Reshaping a minibinder for an HNH endonuclease

The surface this binder covers on its target, an HNH endonuclease, is made mostly of strands and loops. It mixes hydrophobic side chains and exposed backbone with positively charged arginines and lysines. All structures and binding outcomes described here were computed, and none was measured.

Target sequence: MFAFLIQLFTSHSTAFEWSDGGRHAAGFQGRAGDCVVRAIAIAASKPYTTVYEDLREANASYAVNKKNRLARSLNARGASPRNGNHRDVFHDYILKQGFTWVPTMQVGQGCQVHLRADELPHGKLIVRLSKHLTAMIDGVIYDTHDPSRGGKRCVYGYYIKH

Starting binder, 87 residues: MKKYKLTQEEFSEVLLKVLDKVLELYDDDEKYKIESKEEAKKIIKIFAKYFDFKNNKKLKKSVLEQLEEEFELSEEAEKVLKNYFLK

In silico complex, binder last:
Amino acid sequence: MFAFLIQLFTSHSTAFEWSDGGRHAAGFQGRAGDCVVRAIAIAASKPYTTVYEDLREANASYAVNKKNRLARSLNARGASPRNGNHRDVFHDYILKQGFTWVPTMQVGQGCQVHLRADELPHGKLIVRLSKHLTAMIDGVIYDTHDPSRGGKRCVYGYYIKH
Amino acid sequence: MKKYKLTQEEFSEVLLKVLDKVLELYDDDEKYKIESKEEAKKIIKIFAKYFDFKNNKKLKKSVLEQLEEEFELSEEAEKVLKNYFLK
């Protein structure tokens, strides 16, 4: 009985390592609304400040070159990544870092992939969750908290670098 | 009859956008409990704004499954959501 229960619980758990992606060392202070910058810095092995400034520039370029609600918001509030990052911007940035997007949701099939090492490939991953991005490298989650909800957190897609 | 086809990428992005809108109802990005009929009805209104559920049982089922994955549903909220999405 204990062996069965232990196996059941361990089959749903994934290793977690605390990391802020270099945010504190780069001199950033205060509360972090920075999951996009953090996940990219960790998974792409890039300095936090480099990713931050790259996304600031990407936000600024989007605001100049697009005529939609997001562009108007960026023009009004400024291009700073500290106010969050929109998928229309960070998606293209991640692809330019050499990642490939793998969607995991299909109509009529529900959630097929969860945030668990045995359901995701090895490699450097940026994993898309509801309202969150997290880094997973060779089955280990790197984040400021464990977002996996005991291995039940649905994955909506992931970026993988070869 | 007009048929809608979503690519796998389009479905994921619309679903994520709608979940973001639901979480905006709560000042807590880690909100995971839906406790009342009124909350459930607000969530249905948000989803209906972005999805066309007419004649699409697979889409309704997918959305209900994601709500059950993302949230802990009270008995009252579950009844409201199932009544809408399973019919």
């Amino acid at each position: 009985m204990f062996a069965f229960l232990i196996q059941l619980f361990t089959s749903h758990s994934t290793a977690f390592e605390w990391s802020d992606g270099g945010r504190h060392a780069a001199g950033f202070q205060g509360r972090a609304g920075d999951c996009v910058v953090r996940a990219i810095a960790i998974a792409a092995s890039k300095p936090y400040t480099t990713v931050y400034e790259d996304l600031r520039e990407a936000n600024a370029s989007y605001a100049v070159n697009k005529k939609n609600r997001l562009a108007r918001s960026l023009n009004a509030r400024g291009a700073s990544p500290r106010n969050g990052n929109h998928r229309d911007v960070f998606h293209d940035y991640i692809l330019k870092q050499g990642f490939t997007w793998v969607p995991t949701m299909q109509v009529g099939q529900g959630c097929q992939v969860h945030l668990r090492a045995d359901e995701l490939p090895h490699g450097k991953l940026i994993v898309r969750l509801s309202k969150h991005l997290t880094a997973m490298i060779d089955g280990v989650i790197y984040d400021t908290h464990d977002p996996s909800r005991g291995g039940k957190r649905c994955v909506y897609g992931y970026y993988i670098k070869h | 009859m007009k048929k809608y086809k979503l690519t796998q990428e389009e479905f994921s992005e619309v679903l994520l956008k709608v979940l973001d809108k639901v979480l905006e109802l709560y000042d807590d990005d880690e909100k995971y409990k839906i406790e009342s009929k009124e909350e459930a009805k607000k969530i249905i209104k948000i989803f209906a704004k972005y999805f066309d559920f007419k004649n699409n049982k697979k889409l309704k089922k997918s959305v209900l499954e994601q709500l059950e994955e993302e949230f802990e549903l009270s008995e009252e909220a579950e009844k409201v959501l199932k009544n809408y999405f399973l019919k």

The binder made contact mainly through helices 1 and 3. Its F11, L15, L16 and L19 lay across the target's M105, V107, R128 and Y156, while its acidic E13, D29, E30 and E70 paired with positive charges. Each step made one or more replacements in the parent, the best design up to that point.

The first step combined L23E, D29I and S62T, and predicted binding stayed about level. In helix 1, E23 gained a hydrogen bond to target S130, while binder E70 lost its own. The loop residue I29 gave up a salt bridge to target K131, and T62 in helix 3 kept serine's bond to the backbone of target G108. Gains and losses may have cancelled, and the parent was kept.

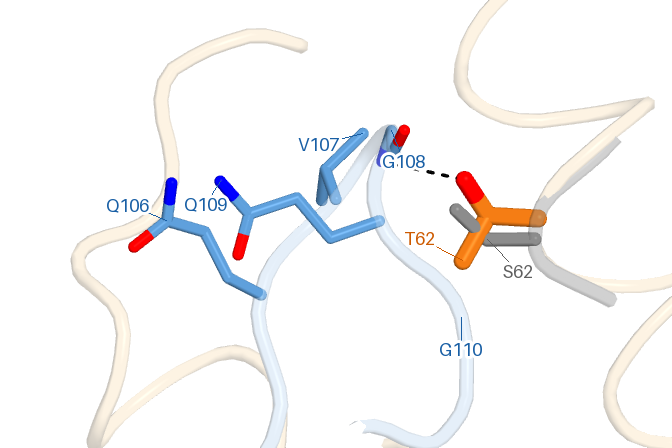
S62T beside target V107 and G108, with the old side chain gray, the new one orange and target residues blue. Here and below, any dashes link polar atoms that lie close in one sampled model; only those that persist from model to model count as bonds in the text.

Relative to the parent, Q8V with E9L made a poorer predicted binder. In helix 1, Q8 had hydrogen-bonded to target Q106 and the backbone of P103, and E9 had rested against target W101. Neither new side chain can form hydrogen bonds, a possible cause, but the variant could not be placed reliably on the target and was dropped.

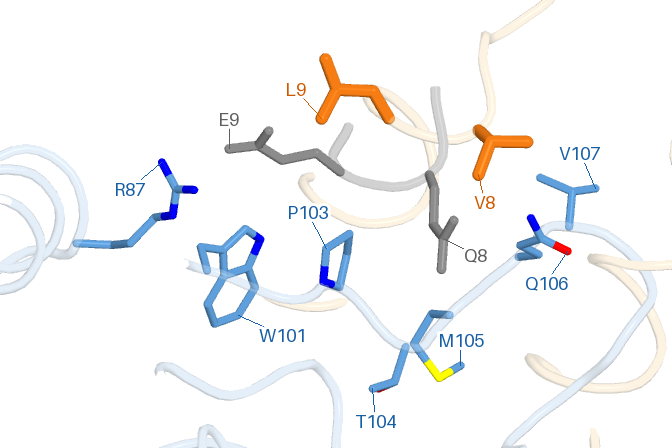
Q8V and E9L, laid onto the parent's pose near target W101, P103 and Q106.

The variant with D20E, L23Y and E70Q was expected to bind less tightly than the parent. Binder D20 had grazed target R128 and K131, and L23 had leaned on K131. In helix 3, E70 had bonded to target S130 and Y156 and formed a salt bridge with R149. Losing that charge is a plausible cost, though the discarded variant had no dependable structure to show it.

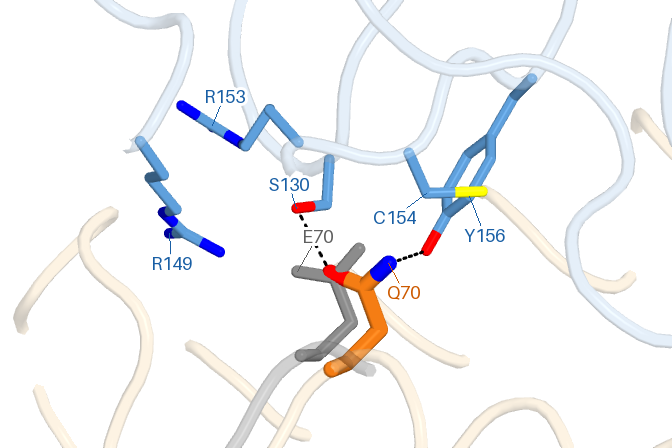
E70Q near target S130, R149 and Y156.

Under Q8I alone, modelled binding was impaired. The binder's placement became uncertain, but isoleucine cannot reproduce glutamine's hydrogen bonds to target P103 and Q106. This suggested that a polar side chain suits the position, and Q8 stayed.

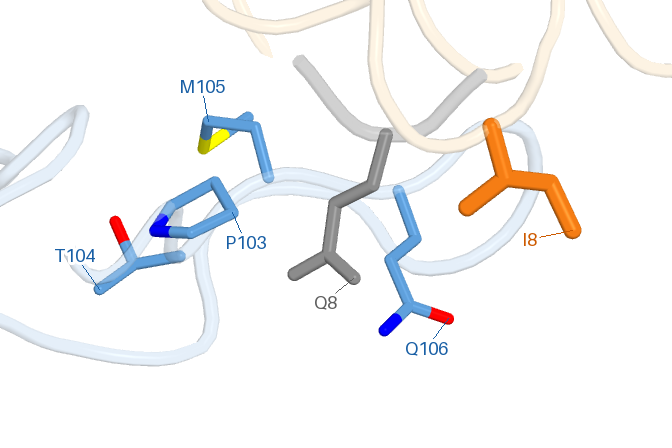
Q8I beside target P103 and Q106.

After D29E, K58H and L59R, computed binding moved downward. Binder D29 had paired with target K131, while in helix 3, K58 had skimmed target V107 and G108 and L59 had packed against V107. Arginine may be a poor partner for that valine, but no trustworthy complex emerged to separate the effects. None of the three was kept.

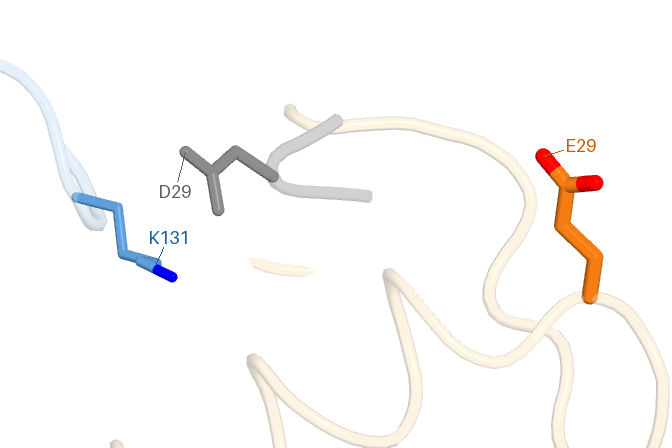
D29E, overlaid on the parent's pose beside target K131.

With L16Q in place, predicted binding fell. The leucine in helix 1 had packed against target R128 and Y156, and a polar amide probably fits less well beside an aromatic ring and arginine's hydrocarbon stem. The new contacts could not be established, and the parent stood.

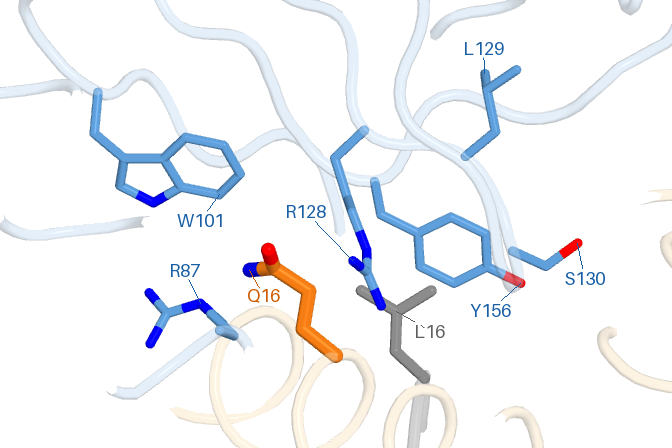
L16Q near target R128 and Y156.

Together, L16K, E30Y and S62Y gave a weaker predicted binder, which was set aside. They put a charge beside target R128, removed the acid in a binder loop that had paired with target R149, and added bulk at the backbone of target G108. Any of these could have hurt, and the variant's position was too uncertain to tell.

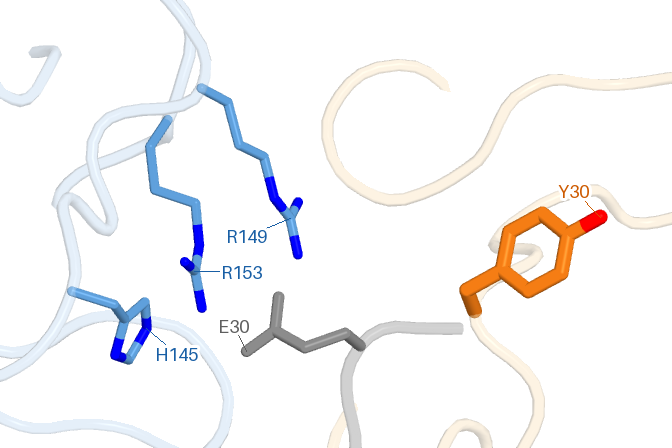
E30Y, superimposed on the parent's pose near target R149 and R153.

The D20Q and K58E variant was expected to bind about as well as the parent. Q20 lost aspartate's faint contact with target R128 and K131, whereas E58 settled against target V107 and G108, which lysine had only brushed. The starting design remained the parent.

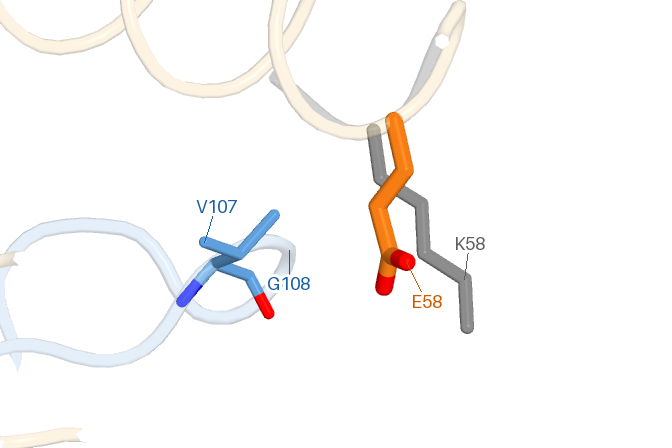
K58E beside target V107 and G108.

Under L16I, modelled binding was greatly improved. Isoleucine kept leucine's contacts with target R128 and Y156 and also reached S130, while binder K58 now packed against target V107. The two side chains are hydrophobic isomers, so the gain probably came from shape, with isoleucine branching closer to the backbone. This design became the parent.

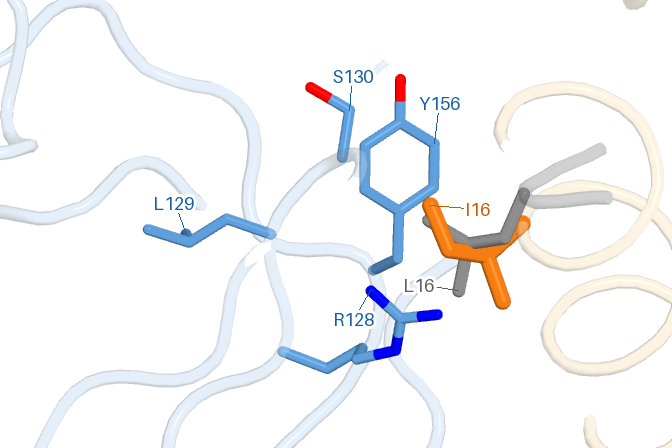
L16I among target R128, S130 and Y156.

After Q66N, computed binding moved neither clearly up nor down. The shorter amide in helix 3 kept its hydrogen bond to target Y156 but lost contact with M105 and the backbone of C111. Binder L19 gained packing against target S130, perhaps compensating. Q66 was retained.

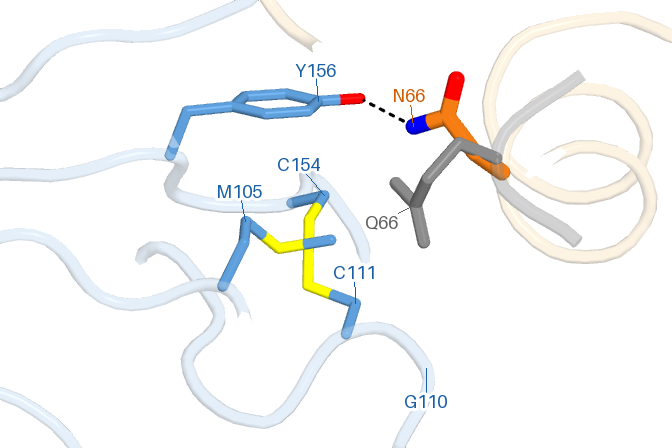
Q66N near target M105, C111 and Y156.

With E9F, I16M and L59Y in place, predicted binding fell sharply. The old side chains had touched target W101, the patch around R128 and Y156, and V107, respectively. Giving up isoleucine's fit is one suspect, and crowding by the new rings is another. No reliable arrangement was found, and the parent was unchanged.

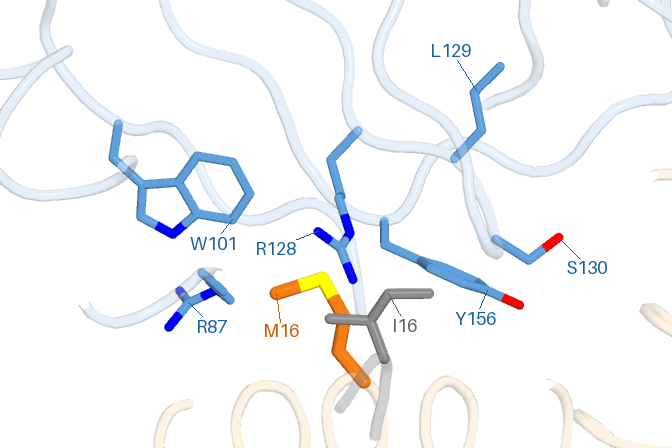
I16M near target R128, S130 and Y156.

Relative to the parent, E13T with K58E made a better predicted binder. In helix 1, T13 surrendered a salt bridge to target R87, while E58 lay against target V107 and G108 as lysine had. Elsewhere, binder L6 reached target V107, and the backbones of binder L23 and Y26 bonded to target K131. Binder Q8 lost its bond to target P103 and its packing on Q106, and D20 slipped off target K131. These mixed shifts do not clearly explain the gain or single out either replacement. Both were carried forward.

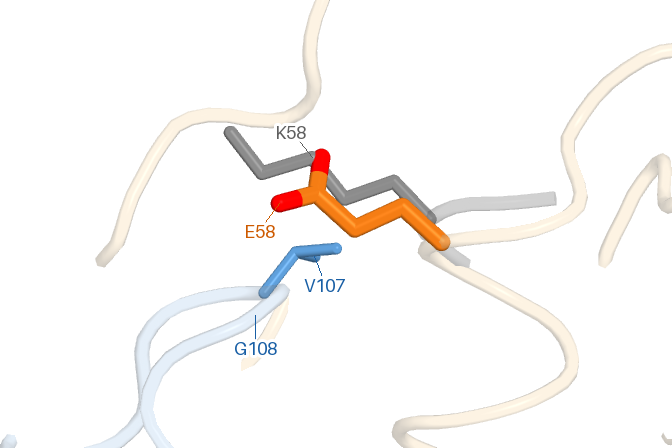
K58E shown with target V107 and G108.

The variant with E30K, E65K and E75K was expected to bind more tightly than the parent. K65 in helix 3 packed against target G110, which glutamate had scarcely reached, while K30 in the loop and K75 in helix 4 made no lasting contact. Binder D20 regained its packing on target K131, and Q66 bonded to the backbone of target C111. Either these contacts or the shift in overall charge might have helped, and all three replacements entered the parent.

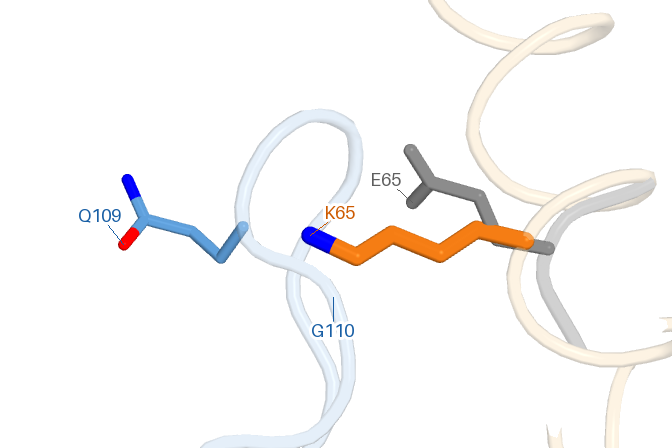
E65K beside target Q109 and G110.

Under D20R, Y32Q and K65T, modelled binding was severely impaired. By now binder D20 formed a salt bridge with target R128 and a hydrogen bond to the backbone of K131, so arginine there may have been repelled. The binder's loop residue Y32 had only grazed target K131 and R149, and K65 had touched target G110. The variant found no convincing placement and was dropped.

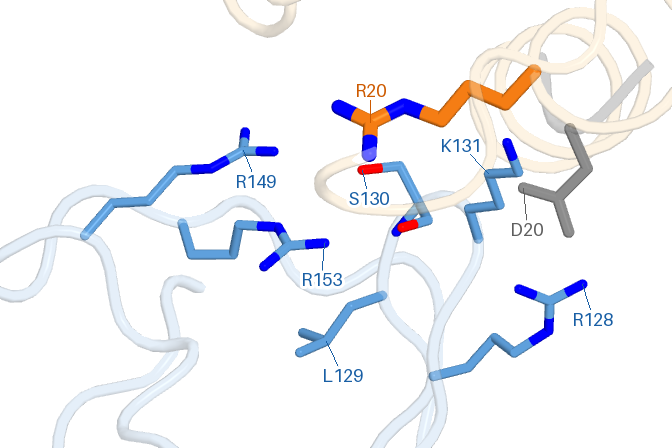
D20R, laid onto the parent's pose near target R128 and K131.

After D20T alone, computed binding moved steeply downward, and D20 was kept. The new contacts were uncertain, but neutral threonine cannot form a salt bridge with target R128. D20Q may have been tolerated earlier because the aspartate was hardly engaged in that parent, or because K58E offset the loss.

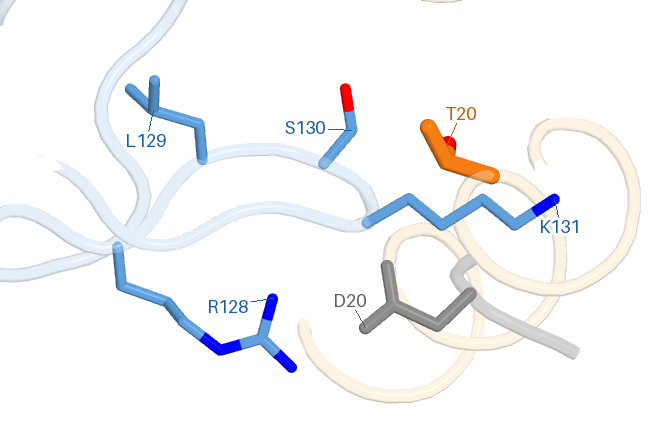
D20T near target R128 and K131.

The best design overall carried E13T, L16I, E30K, K58E, E65K and E75K. It was predicted to bind far better than the start, with a confidently modelled interface.

Final binder: MKKYKLTQEEFSTVLIKVLDKVLELYDDDKKYKIESKEEAKKIIKIFAKYFDFKNNKELKKSVLKQLEEEFELSKEAEKVLKNYFLK

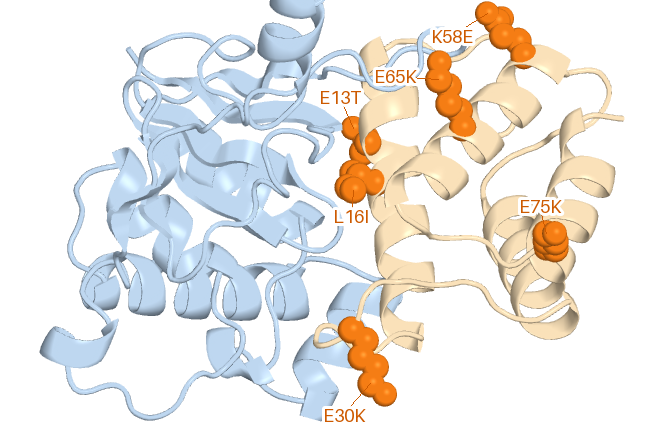
The final complex, with the target pale blue, the binder pale orange and side chains that differ from the start as orange spheres.

The predictions favor a binder whose hydrophobic F11, L15, I16, L19 and L59 cover the target's M105, V107 and Y156. Isoleucine at binder position 16, against target R128, S130 and Y156, was the clearest single gain. Around that core they favor aspartate at binder position 20 for target R128, glutamine at 8 near target P103, an amide at 66 for target Y156, and probably glutamate at 70 for target R149. The binder's T13, E58 and added lysines were favored only in combination. The predictions argue against glutamine at 16, isoleucine at 8 and threonine at 20. Less firmly, since other replacements came with them, they also discourage lysine or methionine at 16, arginine at 20, and larger side chains at 59 and 62.